# A nanobody against an IrrE N-terminal-like domain

The nanobody covered a patch of strands, loops and a helical stretch, where hydrophobic side chains lay among polar groups and exposed backbone. The target was an IrrE N-terminal-like domain-containing protein from Bacillaceae, possibly a single domain of it.

Target: MIPDTVNVGGIDYKTQKVKDLMSDMDLYGQVTYHNNKIVIDDSMDEQRKEVVFVHELFHAILFEAGYDEHDEEMVRRVSNVLYQVLKDNEFNFNGEG

Starting nanobody: QVQLQESGGGLVQPGGSLRLSCAASGLTHDHYIMSWYRQAPGKERELVATTVSRTGSIQYADSVKGRFTISRDNAKNTVSLQMNSLKPEDTAVYYCNLIVLLETHGEEYWGQGTQVTVSS

Computed backbone of the complex, before any changes:
Amino acid sequence: MIPDTVNVGGIDYKTQKVKDLMSDMDLYGQVTYHNNKIVIDDSMDEQRKEVVFVHELFHAILFEAGYDEHDEEMVRRVSNVLYQVLKDNEFNFNGEG
Amino acid sequence: QVQLQESGGGLVQPGGSLRLSCAASGLTHDHYIMSWYRQAPGKERELVATTVSRTGSIQYADSVKGRFTISRDNAKNTVSLQMNSLKPEDTAVYYCNLIVLLETHGEEYWGQGTQVTVSS
């Protein structure tokens, strides 16, 4: 299940689920950088939504890290592996900090 | 430069109706999401209704289903929200929201809001 909010580099990104976002452009998700929103096509099953969410999250990570241009093929390949890492592992970095 | 202008807010008695409009000027792209949000005092802004330009998809918050109707006029780049059977709980500032869907990212715009007050 994808989160309603994710913090990226100290910036909160909100998720908006939009039914039937797709038209003729194969657009399953999108990120806005000035308003920090991740848009996801809500017509996909839950696993597909998660894959697309991690794809858009990686774009947000790259942007907040200072990268202006994102190679879409690299983003797709890396985010697919990142999704599997997140799916197959349980991380808990909440210490007593 | 895209700009959004809301209109149609006001004071109405419970059970009454209002029609809000949002006109988008400077909009040159045809793939976008138009939404209505509202924010009651002391509460977070919440999504009320959404429509997608190319697909015509429409979604409503559960609290307004059957009472509110969103519609879009493509020729005028205008979105309206017909609000029927209004309740005091619908009192809020209503905001128009636009996300223009570009090839690599989206651009989001907000209106200034219009007050709706439902009071007996």

Numbering runs sequentially along each chain, not by an antibody scheme. All structures were computed, and each swap's effect was inferred from them rather than measured.

At the start, the binder's CDR1 met the target's V18 and L21, and CDR2 lay along target residues V18 to S23. CDR3 reached the target's L21, L27, Q30, V31, Y33, N35 and K37, while framework residue Y37 hydrogen-bonded to target Q16 and K37. Each mutant was made from the working design, the best so far, and compared with it. All swaps were in the binder.

## H to Q at position 105, G to D at position 106

In CDR3, H105 lay against target Y33 and bonded through its backbone to target Q30, while G106 paired backbone to backbone with target V31. Carrying both swaps, the mutant was probably a weaker binder than the working design. It had no reliable pose, but aspartate may have crowded the backbone pairing.

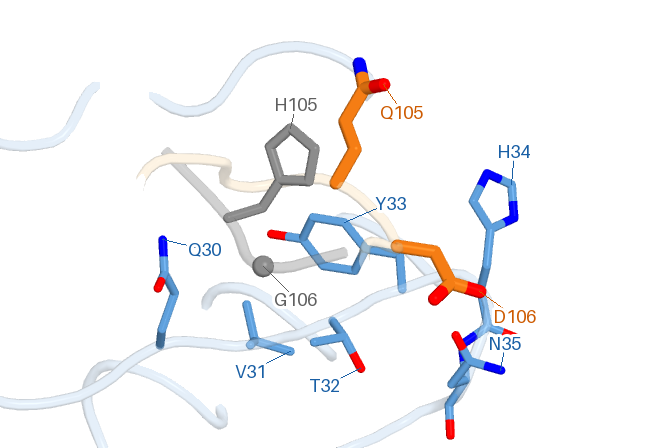
G to D at position 106 and H to Q at position 105, overlaid on the earlier pose near target Q30, V31 and Y33, with old side chains gray, new ones orange and target residues blue. Each close-up shows one of several predicted models, with close polar atoms joined by dashes; the discussion ignores those that don't recur across predictions.

## I to V at position 33, L to T at position 101, G to S at position 106

I33 in CDR1 rested on target V18 and L21, L101 in CDR3 on target L21, L27 and Q30, and G106 paired with target V31. These swaps were predicted to leave a much weaker binder. No pose was trustworthy; small, polar threonine may have covered the target's leucines poorly.

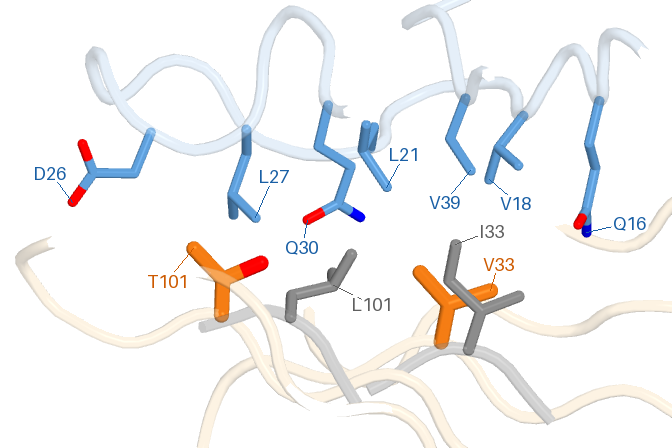
L to T at position 101 and I to V at position 33, near target V18, L21 and L27.

## R to W at position 54, I to Y at position 99, L to I at position 102, E to L at position 103

R54 in CDR2 grazed target S23 and M25. In CDR3, I99 leaned on target K37, L102 bonded through its backbone to target Q30, and E103 brushed Q30. Predicted binding was judged far worse. Without a credible pose, no single swap could be blamed.

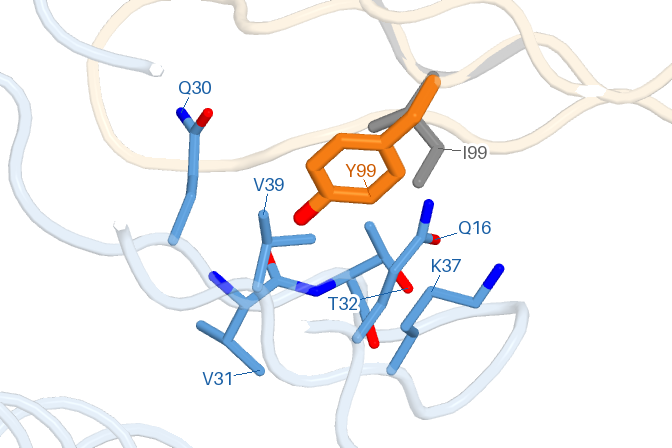
I to Y at position 99, overlaid on the earlier pose near target K37 and V39.

## T to N at position 55, I to L at position 99

T55 in CDR2 touched target D20 and S23, hydrogen-bonding to the D20 backbone, and I99 met target K37. With these swaps, binding was probably weaker. Both removed a branch close to the backbone, but the uncertain pose left the cause open.

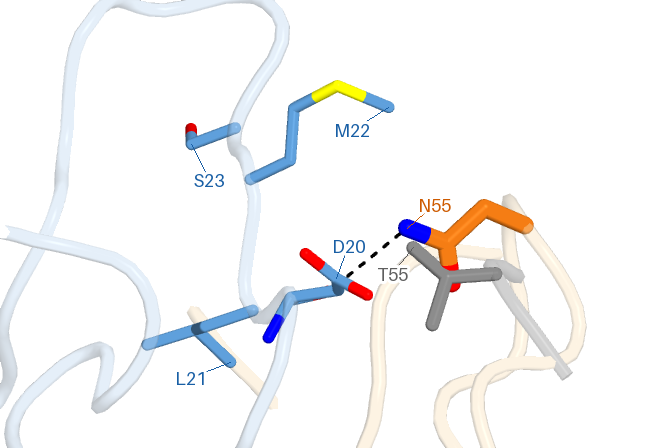
T to N at position 55, near target D20 and S23.

## R to V at position 54, T to L at position 104, G to K at position 106

R54 skimmed target S23 and M25, T104 skimmed target Q30, and G106 paired with target V31. The swaps were expected to weaken binding greatly. No dependable pose emerged, though lysine was perhaps too long for a position so near the target's strand.

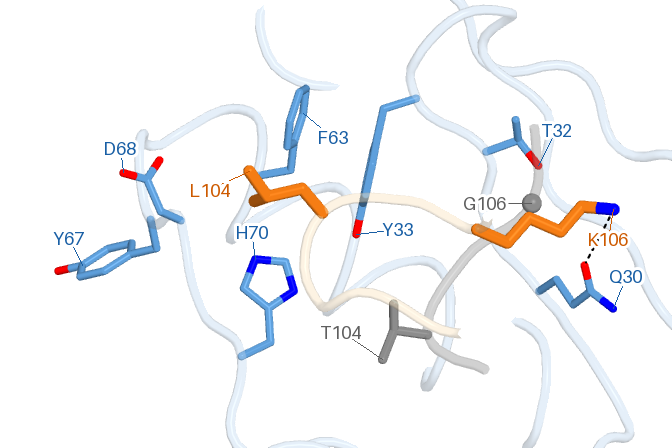
G to K at position 106 and T to L at position 104, near target Q30, T32 and Y33.

## I to D at position 33, T to S at position 104

I33 covered target V18 and L21, whereas T104 hardly reached target Q30. Computed binding came out far worse. The pose was unresolved, but placing a charge against hydrophobic side chains seemed the likelier cost.

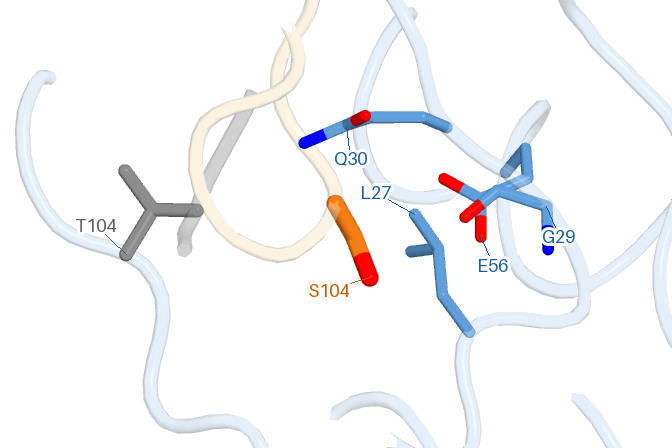
T to S at position 104, overlaid on the earlier pose near target L27 and Q30.

## H to R at position 31, T to R at position 55, L to S at position 101

H31 in CDR1 and T55 bonded to the backbone of target L21 and D20, respectively, and L101 covered target L21, L27 and Q30. This mutant was probably a weaker binder.

R31 now met target M25 and formed a salt bridge with D26, and R55 made a backbone bond to target D24. S101 hydrogen-bonded to target Q30 but abandoned the leucines, while binder S57 and L102 lost bonds to target K19 and Q30. The new polar contacts apparently could not repay these losses.

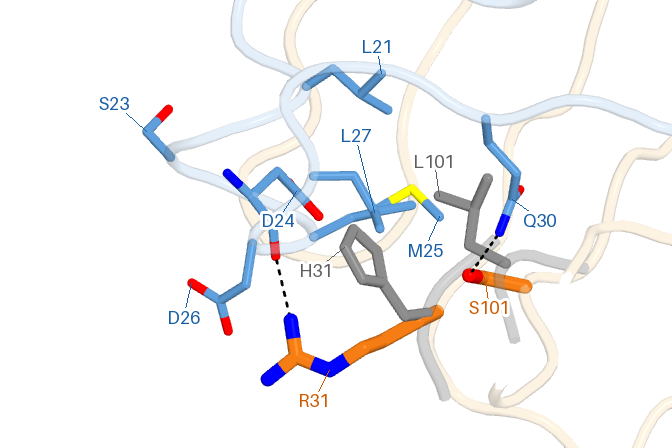
H to R at position 31 and L to S at position 101, near target M25, D26, L27 and Q30.

## T to V at position 55, G to S at position 106

T55 bonded to target D20, and G106 to target V31. Swapping both was predicted to leave a far weaker binder, with no convincing pose. Valine kept threonine's shape without its hydroxyl, but serine at 106 had appeared in another poor mutant, so either swap could have been responsible.

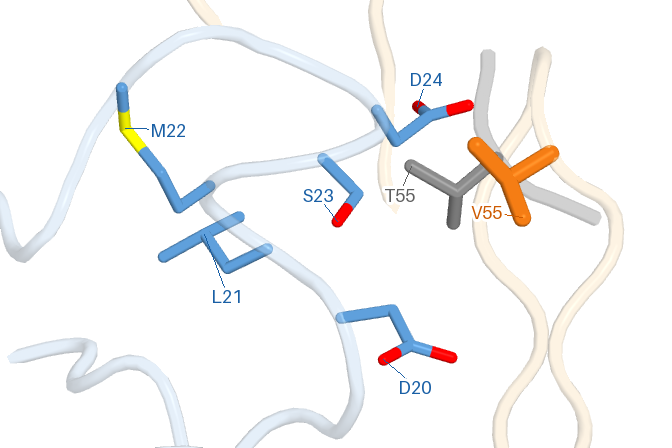
T to V at position 55, near target D20 and S23.

## R to T at position 54, S to I at position 57

In CDR2, R54 lightly touched target S23 and M25, and S57 hydrogen-bonded to the backbone of target K19. Modelled binding was judged much worse. The pose was unreliable, though isoleucine could not have supplied serine's side-chain bond.

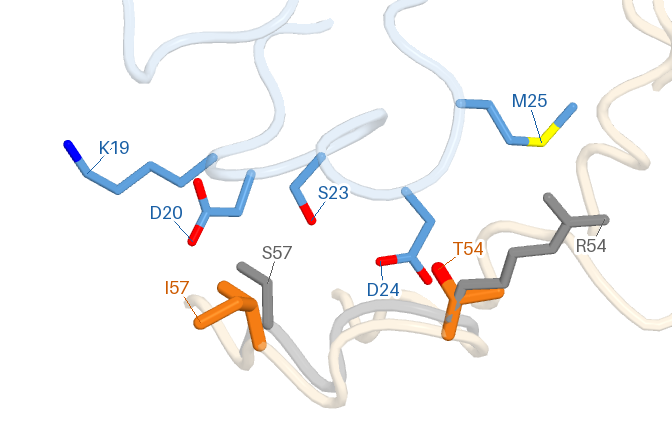
S to I at position 57 and R to T at position 54, near target K19, S23 and M25.

## T to S at position 55, E to R at position 103

T55 touched target D20 and S23, and E103 grazed target Q30. Carrying these swaps, the mutant probably bound about as well as the working design, which stayed unchanged. Serine lost the S23 contact but kept the bond to the D20 backbone. R103 remained peripheral, which likely made the charge reversal tolerable.

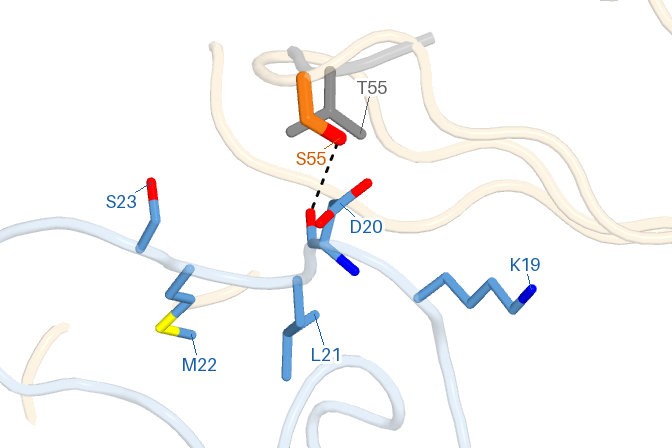
T to S at position 55, near target D20 and S23.

## L to F at position 101, L to G at position 102, G to A at position 106

L101 lay on target L21, L27 and Q30, while the backbones of L102 and G106 bonded to target Q30 and V31, respectively. These swaps were predicted to give a stronger binder, and it became the working design.

F101 kept leucine's partners and added target V39, which binder I99 now also reached. G102 preserved its backbone bond. A106 retained the V31 pairing and gained a backbone bond to Q30 as binder H105 lost its own. The ring plausibly filled the hydrophobic patch better, although no swap was tested alone.

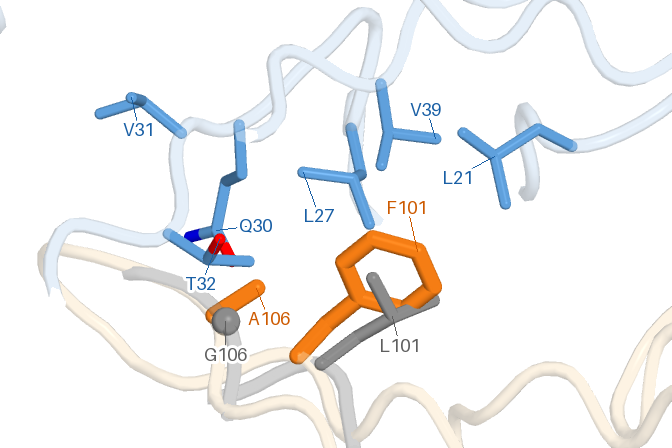
L to F at position 101 and G to A at position 106, near target L27, Q30, V31 and V39.

## I to L at position 33, Q to E at position 59, F to R at position 101, E to T at position 103

I33 met target V18 and L21, Q59 in CDR2 bonded to the target's K19 backbone, F101 filled the hydrophobic patch, and E103 brushed target Q30. Predicted binding was far worse, and the pose was doubtful. Arginine may have put a charge among leucines, and glutamate lacked glutamine's hydrogen-bond donor.

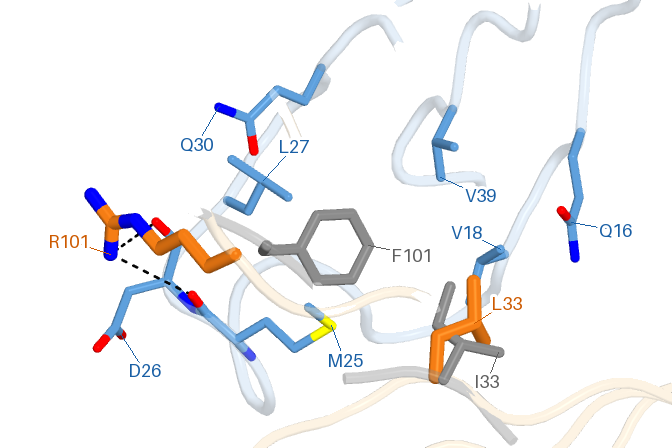
F to R at position 101 and I to L at position 33, near target V18, L27 and V39.

## T to L at position 55, I to Q at position 99

T55 bonded to the target's D20 backbone, and I99 rested on target V39. With both swapped, binding was probably much weaker. No firm pose was found, but glutamine seemed a poor partner for valine, and leucine offered no hydroxyl.

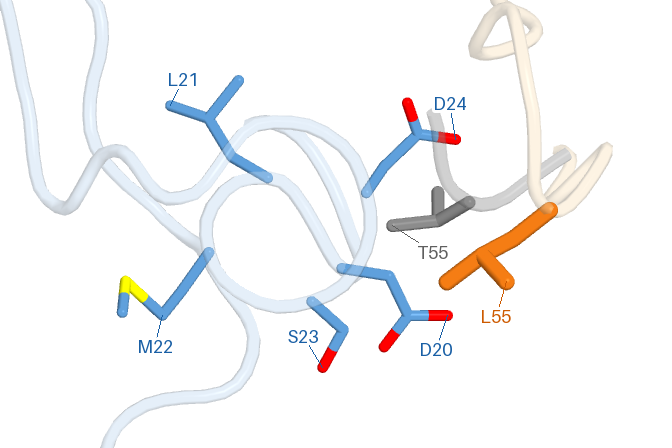
T to L at position 55, near target D20 and S23.

## H to R at position 31, E to P at position 103

H31 bonded to the target's L21 backbone and touched L27, while E103 skimmed target Q30. The swaps were expected to strengthen binding, and both were carried forward.

R31 settled on target M25, and P103 stayed peripheral. CDR2 changed partners: binder V52, R54 and T55 engaged target D24, while I33 and V52 left target L21 and T55 lost its bond to D20. This rearrangement, or proline stiffening CDR3, may have explained the gain.

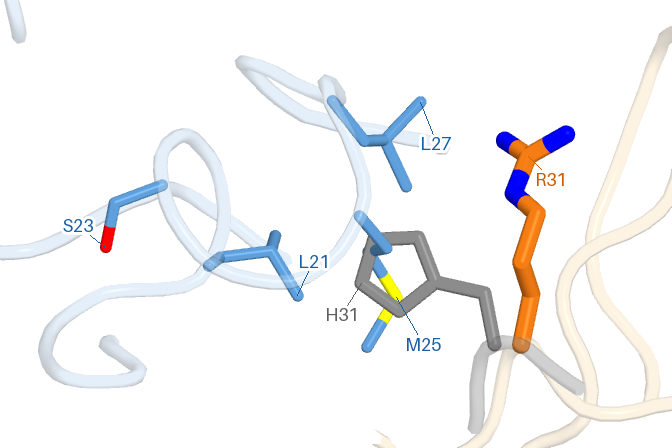
H to R at position 31, near target L21, M25 and L27.

## R to Y at position 31, Y to R at position 32

In CDR1, R31 lay against target M25, which Y32 only grazed. Computed binding was judged far worse. Y31 merely brushed target D24, and R32 found no lasting partner. Despite a new salt bridge from binder R54 to target D24, V52 left D24 and binder E44 lost its salt bridge to target K14. A rigid ring perhaps followed M25 less well than a flexible chain.

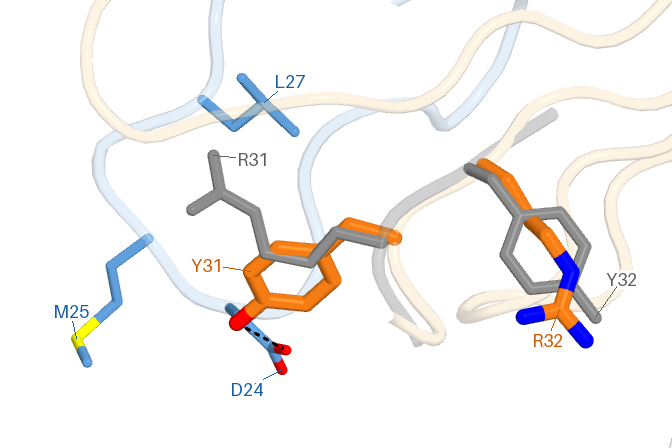
R to Y at position 31 and Y to R at position 32, near target D24 and M25.

## V to H at position 52, T to W at position 55, H to L at position 105

V52 and T55 both touched target D24, T55 with hydrogen bonds, and H105 lay on target Y33. This mutant was probably a far weaker binder.

H52 reached widely, to target V18, K19, L21, D24 and M25. However, W55 and binder R54 lost their hold on D24, and L105 left Y33. The bulky rings may have displaced CDR2, costing more than histidine gained.

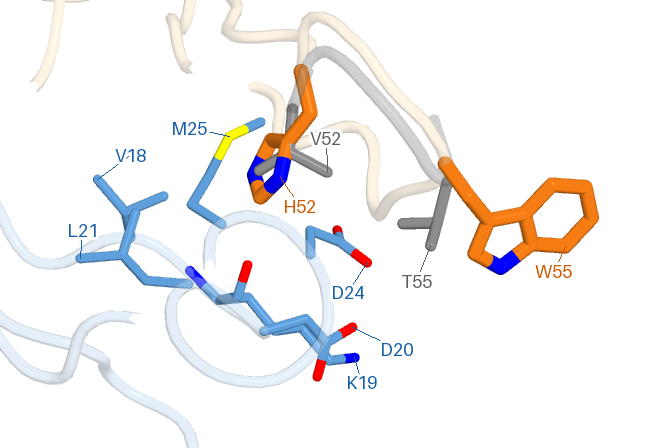
V to H at position 52 and T to W at position 55, near target V18, L21 and D24.

## Y to N at position 32, T to V at position 50, V to A at position 52, S to Y at position 57

Y32 brushed target M25, and T50 brushed target Q16 and V18. V52 rested on target D24, and S57 hydrogen-bonded to target D20. The swaps were predicted to weaken binding sharply.

N32, V50 and A52 changed contacts little, but Y57 traded D20 for target V18 and K19. Binder Q59 lost its bonds to the target's K17 and K19 backbone, possibly crowded out by tyrosine, and the binder's E44 salt bridge vanished.

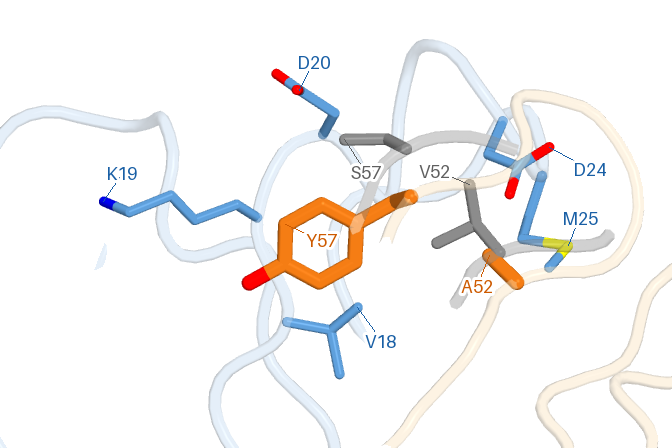
S to Y at position 57 and V to A at position 52, near target V18, K19, D20 and D24.

## R to K at position 31, I to V at position 33, T to P at position 55, I to E at position 58

R31 touched target M25, I33 touched target V18, T55 bonded to target D24, and I58 grazed target K19. Predicted binding was judged better, and all these swaps were kept.

K31 added a bond to the target's M25 backbone, and binder V33 and V52 also reached M25. P55 and E58 made no steady contact, but binder S53 took up bonding to target D24. Proline may have reshaped the loop, though the credit could not be divided.

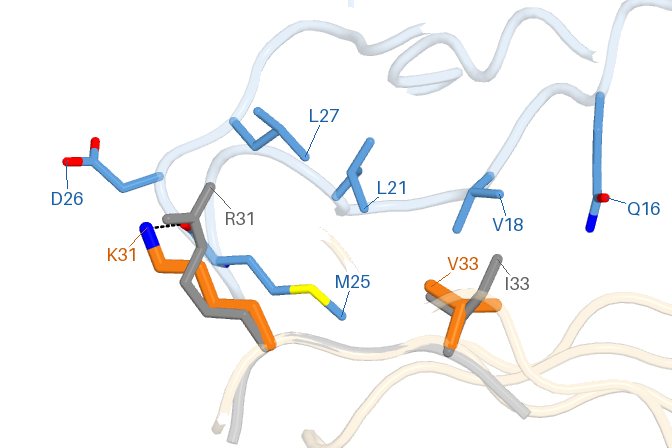
I to V at position 33 and R to K at position 31, near target V18 and M25.

## What the predictions favor

That last mutant was the best overall. It was predicted to bind far better than the starting nanobody, with moderate confidence in its interface.

Final nanobody: QVQLQESGGGLVQPGGSLRLSCAASGLTHDKYVMSWYRQAPGKERELVATTVSRPGSEQYADSVKGRFTISRDNAKNTVSLQMNSLKPEDTAVYYCNLIVFGPTHAEEYWGQGTQVTVSS

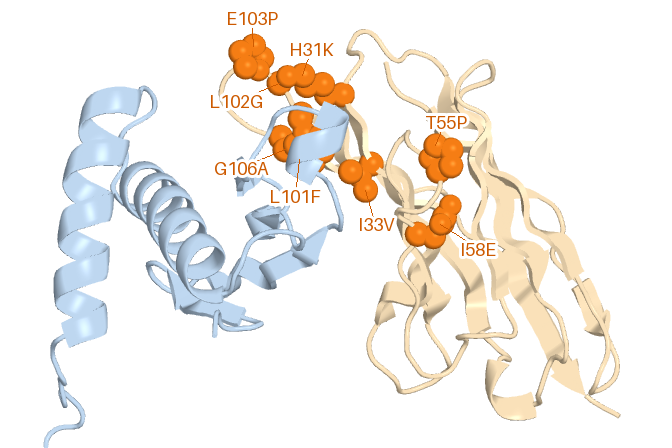
The final complex, with the target pale blue, the binder pale orange and side chains that differ from the start as orange spheres.

Most preferences were inferred from combined swaps. The predictions favored hydrophobic cover for the target's V18, L21, M25, L27 and V39: phenylalanine at binder position 101, isoleucine at 99, and valine or isoleucine at 33. A long, flexible, basic side chain at 31 suited target M25.

Around that patch, they favored hydrogen bonds: binder S53 and R54 to target D24, S57 to target D20, and Q59 to the target's K17 and K19 backbone. Alanine or glycine at 106 preserved pairing with target V31. Binder Y37 and E108, never varied, held target K37, while peripheral position 103 accepted quite different side chains.

The changes to avoid, on these predictions, were polar or charged residues at 33, 99 and 101, anything larger than alanine at 106, bulk at 55 and 57, and loss of arginine at 54.